Designing a minibinder against a Salmonella enterica membrane protein

The surface this binder covers is mostly exposed β-strand, with loops alongside. It belongs to a membrane protein from Salmonella enterica, of which the sequence here may be a single domain. The 69-residue minibinder pairs two strands with the target's own, backbone to backbone, and lays two helices over the neighbouring surface.

Target sequence: MVDYGTIRLATLSATDVNQLGTKDVSLSISCPSATKAAWTITDDRADTHPGASVISIANGDMTNSIVSDTTMSYGVGKTTEGVKIGAFSIYTDTANVTADGVKSDAISGTVDSPVWQKSSTGIIKNGNMEMFTVATKGTTEPVPYTLAIFPLKTSLAIQNTATLAITDDTDLDGQATITLKYL

Starting binder: MTEEEYEKLKKEVKEARKKLFERIREERGEEALKEFLKLLEKYPYTVEIPAPPPSPDKNEAKFPVRGLQ

Modelled complex:
Amino acid sequence: MVDYGTIRLATLSATDVNQLGTKDVSLSISCPSATKAAWTITDDRADTHPGASVISIANGDMTNSIVSDTTMSYGVGKTTEGVKIGAFSIYTDTANVTADGVKSDAISGTVDSPVWQKSSTGIIKNGNMEMFTVATKGTTEPVPYTLAIFPLKTSLAIQNTATLAITDDTDLDGQATITLKYL
Amino acid sequence: MTEEEYEKLKKEVKEARKKLFERIREERGEEALKEFLKLLEKYPYTVEIPAPPPSPDKNEAKFPVRGLQ
């Protein structure tokens, strides 16, 4: 669980999208024996995404600086009155991906007919559009592993407070589903 | 898969991870293992997916993001 903790309304802009910063999370895939596997992801809160024209997310690191595309971001629920709260992005820290303890390249390909490419930006597209896995550094061929580690970051943005119209406690309710696929 | 089969799979995964750490120590040395363990500790949140046998119903994990206003 990625937890942004208590978000104080007094610190939020009434007129601008609020950038709430990044959190670190790792995805580990642990196998009982060496296994060639990839993962894909969907947004379980996609219907709560305010839309690309409303929310843009400032990632604040060297991979992607701004994300607004709904295929690259994830909803975080609605207020009691049904106002869509915001969105987060997920991106891989590509310098620190490992397979069986060895620094490796993060690679991606389309789910239907993957042509594997090195993940240069690290952005994680939702909607089961892409599969993600690891390759030996300098290659794009998926490798089998017993433990793969994908260090991830989330970056969260929520709408301005005039739009949110929050008068009581409101919870962020983001969720994605990660699915494992054998190669 | 049954709950019993899933618990057995989880045990096998834990043993495979333990053997991997020992292999890293043996092949690359204690310092390499320490550096890998430090990388794992850097991330306060972890999502874990045991890689399943063919057709298990537990090949998914939830990635929740929370906050309180």

All structures and changes in binding described here are predictions of a computational model, not experimental observations. Each mutant carries one or more substitutions in the binder and is compared with the incumbent, the best design up to that point.

1. The mutant with V13F, E48Y and K62E underperforms in silico. Binder Phe13 covers the same target residues as valine did, and Tyr48 settles against the target's Ser30. Glu62, however, gives up lysine's salt bridge to target Asp44 and its hydrogen bond to Thr177. Reversing the charge near an aspartate is a plausible cost, though the substitutions are not tested separately.

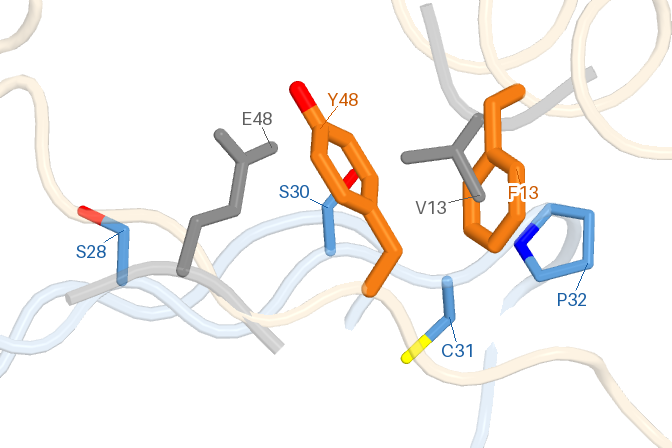
V13F and E48Y near target Ser28, Ser30, Cys31 and Pro32, with old side chains in gray, new ones in orange and target residues in blue. Dashes in these pictures mark polar contacts in a single prediction; some don't hold up in repeat predictions, and the text doesn't count them.

2. L20A, in the first helix, is predicted to diminish binding. Leucine reaches the target's Asp100 and Leu147, alanine only Leu147. The binder gains contacts with target Thr146 and Gly101, but its Leu9 and Val13 come away from target Pro32. Losing bulk here may change how the whole helix sits.

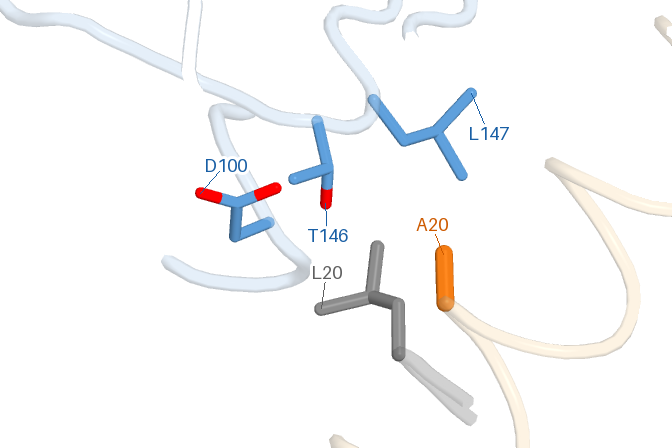
L20A with target Asp100, Thr146 and Leu147.

3. Y43N, in the loop before the first strand, ranks about level with the incumbent. Asparagine still lies against target residues Asp24, Val25 and Ser26, but loses tyrosine's packing on Pro151 and its hydrogen bond to Asp93. Neither interaction appears essential.

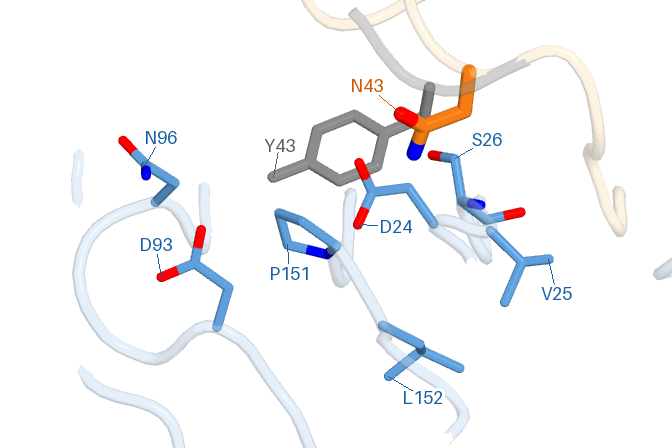
Y43N with target Asp24, Val25, Ser26, Asp93 and Pro151.

4. With Y43F, predicted binding is essentially unchanged. Phenylalanine keeps all of tyrosine's packing and lacks only the hydroxyl that bonds to target Asp93. As with asparagine, that bond seems dispensable, perhaps because water serves the aspartate equally well.

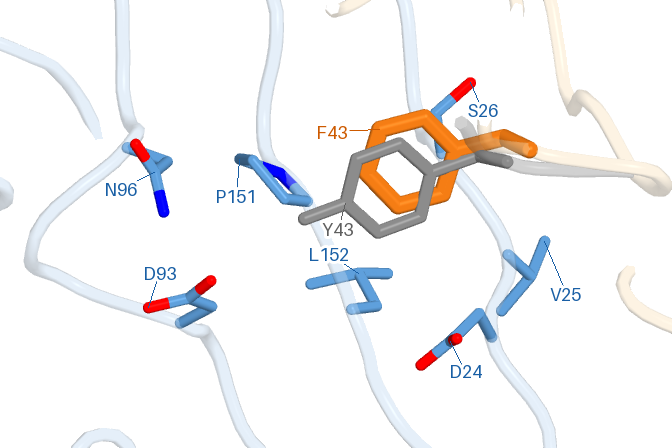
Y43F beside target Asp24, Ser26, Asp93 and Pro151.

5. P52W, in the loop between the strands, makes little difference in silico. Proline only grazes the target's Tyr182, whereas tryptophan rests on its Pro32, and binder Pro54 now meets Tyr182. The extra contact brings no evident return.

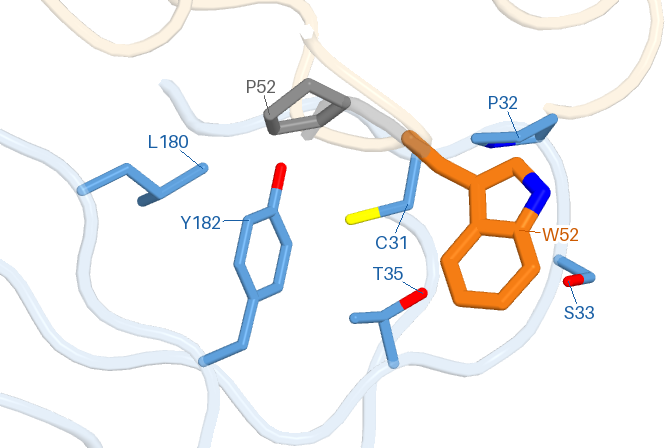
P52W with target Cys31, Pro32 and Tyr182.

6. A16K is expected to reduce affinity. The binder's Ala16 sits against target Pro32, where the first helix meets a target loop. The model cannot place the mutant reliably, so its contacts are unknown, but a long, charged side chain may fit poorly where a methyl group packs.

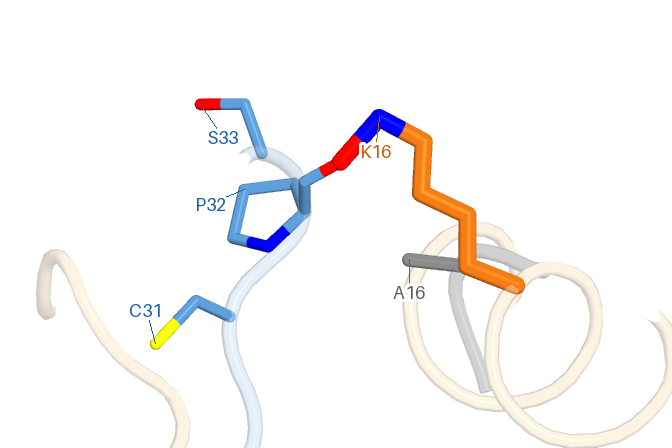
A16K next to target Cys31, Pro32 and Ser33.

7. P53Y leaves the ranking much as it is. Proline and tyrosine alike merely brush the target's Tyr182, so the aromatic ring finds no new surface to cover from this loop position.

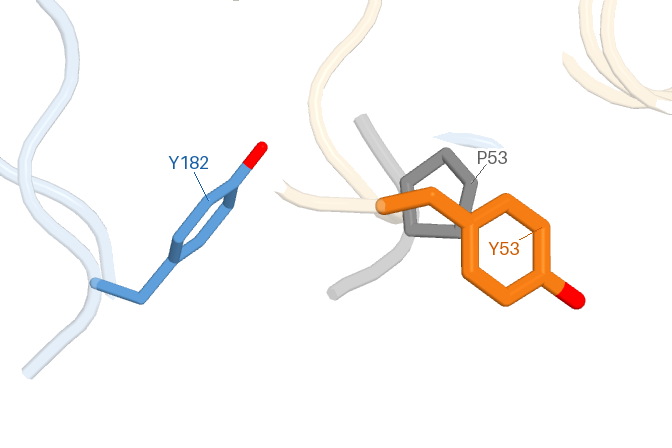
P53Y and target Tyr182.

8. Together, L20Y, Y45V and V65Y rank far worse, and the modelled complex is too uncertain to read. In the incumbent, Leu20 lies on target Asp100 and Leu147, Tyr45 covers target Met1, Val2, Asp3 and Val25, and Val65 nestles among target Val2, Tyr4, Phe88 and Gly174. Shrinking the tyrosine could leave a gap and enlarging the others could cause crowding, but the blame cannot be divided.

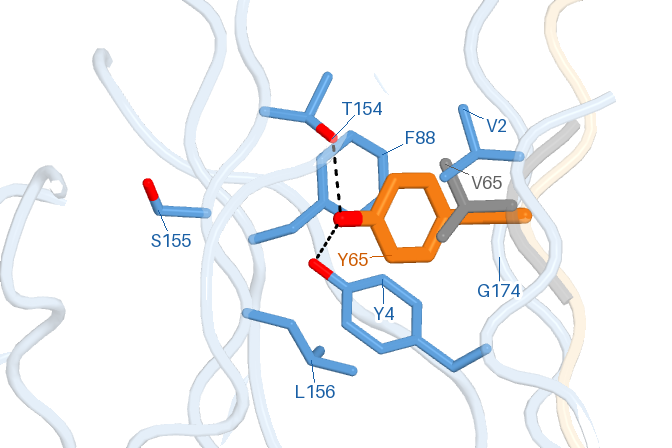
V65Y among target Val2, Tyr4, Phe88 and Gly174.

9. L20F underperforms in silico. Phenylalanine retains leucine's contacts with target Asp100 and Leu147 and adds Gly101, so the contacts alone do not explain the result. With alanine also behind, leucine's size and shape may simply suit this site best of those tried.

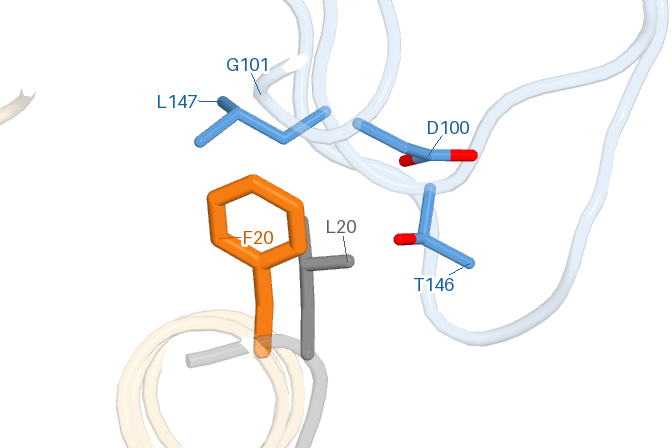
L20F against target Asp100, Gly101 and Leu147.

10. Combining P44Y, P52M and E60L is predicted to diminish binding. Binder Tyr44 loses proline's hold on target Asp24. Met52 reaches target Pro32 and bonds through its backbone to Tyr182, while Leu60 covers target Thr177 and Thr179 as glutamate did. Binder Phe63 also parts from target Ile178. The lost packing may outweigh the gains, though no single cause is isolated.

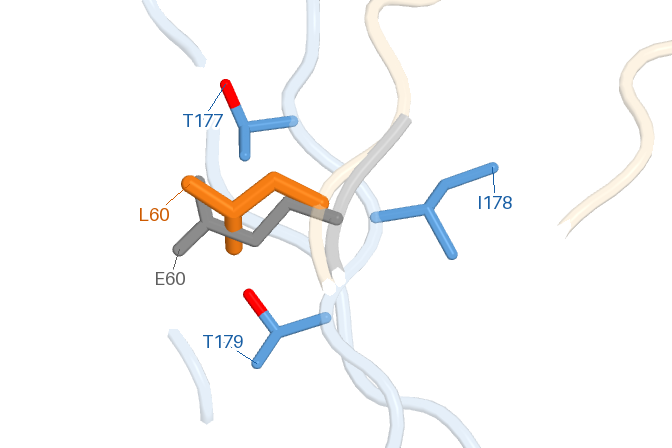
E60L over target Thr177, Ile178 and Thr179.

11. L39Y, in the second helix, is expected to enhance affinity and becomes the incumbent. Leucine touches only the target's Asn96. Tyrosine extends to Thr98, Ile149 and Pro151 as well, and hydrogen-bonds to Thr98 and the backbone of Asn96. A ring tipped with a hydroxyl seems well matched to a patch that mixes nonpolar surface with polar partners.

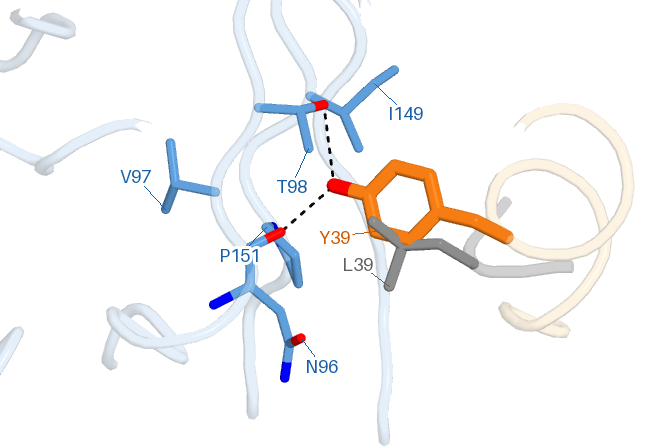
L39Y with target Asn96, Thr98, Ile149 and Pro151.

12. E12Q, in the first helix, has no clear effect on predicted binding. Both side chains only skim target Pro32, so the charge probably matters little here. Binder Tyr43 loses contact with target Val25 at no apparent cost.

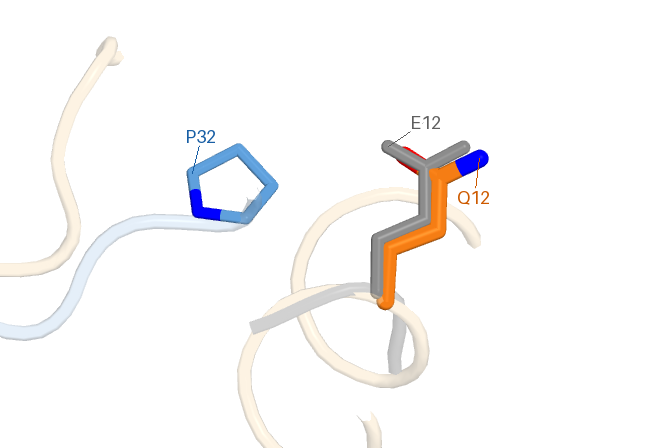
E12Q near target Pro32.

13. A mutant carrying R28Y, L40S and P64L ranks far worse. Binder Tyr28 drops arginine's hydrogen bond to the backbone of target Gly101, and Ser40 scarcely reaches target Ile149, on which leucine rested. Leu64 keeps proline's contacts and adds target Gln175. Binder Tyr39 also loses its hydrogen bonds to target Asn96 and Thr98. The losses cluster on the helices, suggesting that they are less well seated.

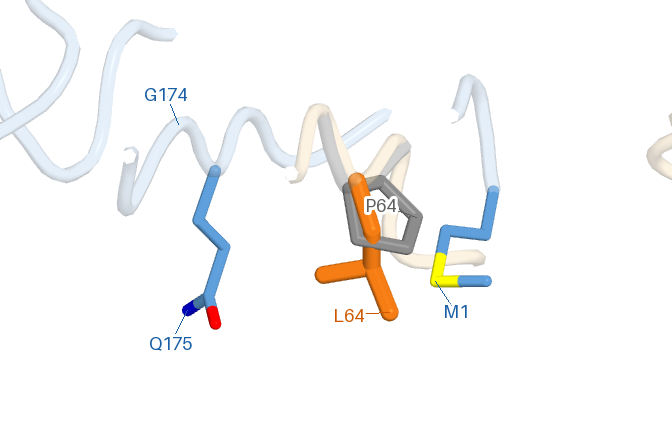
P64L with target Met1, Gly174 and Gln175.

14. L9A, F36Y and V47E jointly are expected to reduce affinity. Binder Ala9 no longer holds target Pro32, and Tyr36 keeps target Gly101 but loses Leu147. Glu47 preserves the strand pairing with target Ser26 and Ser28, yet gives up valine's packing on Leu27. Each substitution removes a nonpolar contact, so any of them could contribute.

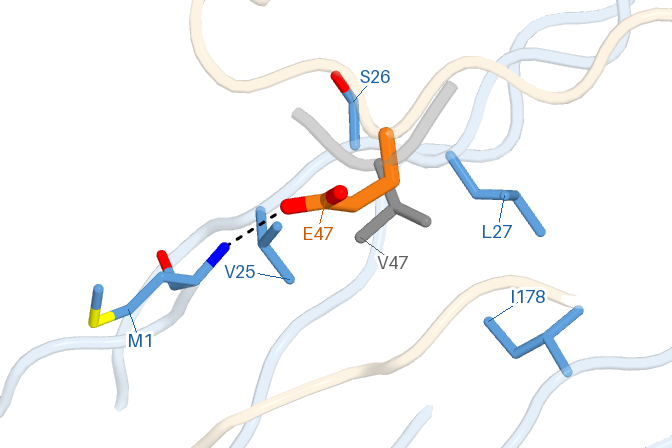
V47E beside target Val25, Ser26, Leu27 and Ile178.

15. The combination of Y39L, L40V and N59L performs about as well as the incumbent in silico, and is not kept. Returning to leucine at binder position 39 leaves it only target Asn96. Val40 still meets target Ile149, as binder Phe36 now does, and Leu59 adds packing on target Leu180. These contacts may offset the loss of the tyrosine.

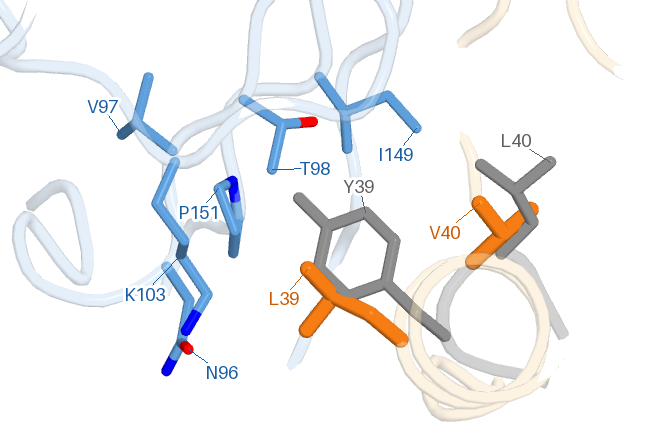
Y39L and L40V with target Asn96, Thr98, Ile149 and Pro151.

16. Q69L, at the binder's C-terminus, is predicted to boost binding and is carried forward. Glutamine lies against target Ile166 and Thr170. Leucine keeps the backbone pairing with Thr170 and packs among the target's Ile7, Leu9, Ile158 and Ile166. Burying a hydrocarbon side chain in this hydrophobic cluster, in place of a polar amide, is the likely benefit.

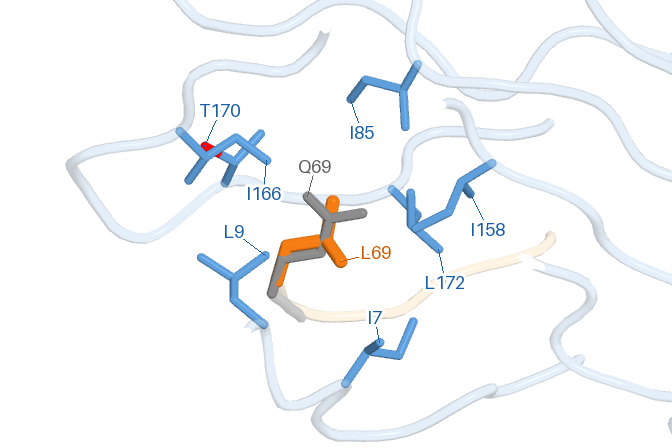
Q69L among target Ile7, Leu9, Ile158, Ile166 and Thr170.

17. V47S, in the first strand, ranks worse. Serine maintains the backbone bonds to target Ser26 and Ser28 but, like glutamate earlier, loses Leu27. Nearby, binder Tyr43 shifts toward target Asn96, and binder Tyr45 leaves target Met1 and Val2. The strand appears to need a nonpolar side chain here as well as its backbone pairing.

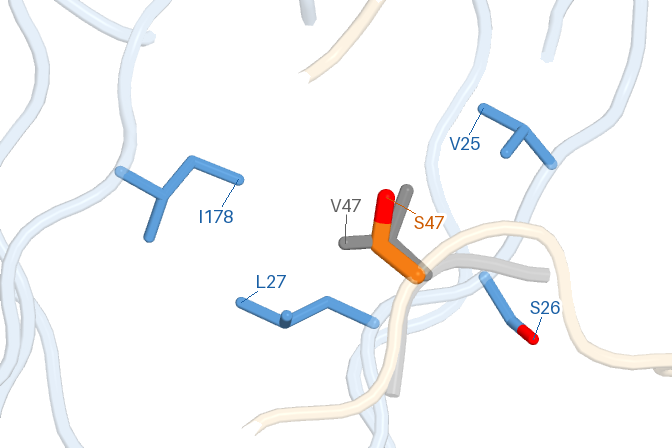
V47S with target Val25, Ser26, Leu27 and Ile178.

18. With P50L, N59K and A61V, the mutant outperforms the incumbent in silico and replaces it. Binder Leu50, like proline, hardly engages the target, and Val61 keeps alanine's backbone pairing with target Ile178. Lys59 adds packing on target Leu180, while the binder's loop rearranges against target Tyr182, trading old contacts for new. That packing may help, as may the greater strand preference of leucine and valine, but none can be credited alone.

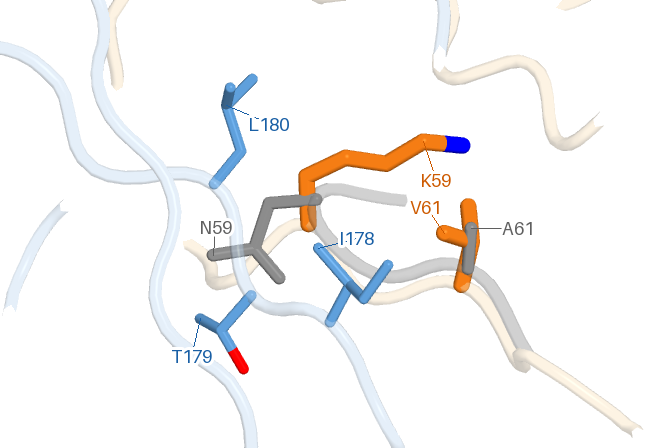
N59K and A61V along target Ile178, Thr179 and Leu180.

The best design carries L39Y, P50L, N59K, A61V and Q69L. It ranks far better than the starting binder, and its interface is predicted with confidence.

Final binder: MTEEEYEKLKKEVKEARKKLFERIREERGEEALKEFLKYLEKYPYTVEILAPPPSPDKKEVKFPVRGLL

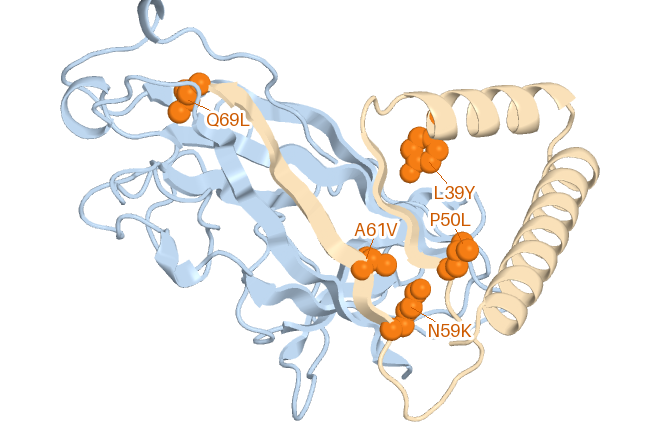
The whole final complex, with the target in pale blue, the binder in pale orange and the side chains that differ from the start as orange spheres.

The predictions favor a binder that pairs its strands with the target's, along target Ser26 to Ser30, Thr170 to Leu180 and the N-terminal segment, and fills the adjoining surface with nonpolar side chains. The clearest cases are binder Val47 on target Leu27 and binder Leu69 in the target's hydrophobic cluster. Binder Tyr45, Ile49, Phe63 and Val65 also pack closely, and Lys62 pairs with target Asp44, though none is tested alone. At binder position 59, a side chain able to reach target Leu180 looks promising.

On the binder's helices, the model prefers a small residue at 16, leucine at 20 and a tyrosine at 39 that both packs and hydrogen-bonds. Binder positions 12, 43, 52 and 53 tolerate the single substitutions tried, without predicted gain. The changes to avoid are lysine at 16, alanine or an aromatic ring at 20 and a polar residue at 47. On less direct evidence, the predictions also argue against reversing the charge at 62 or disturbing binder Arg28, Leu40, Tyr45 and Val65.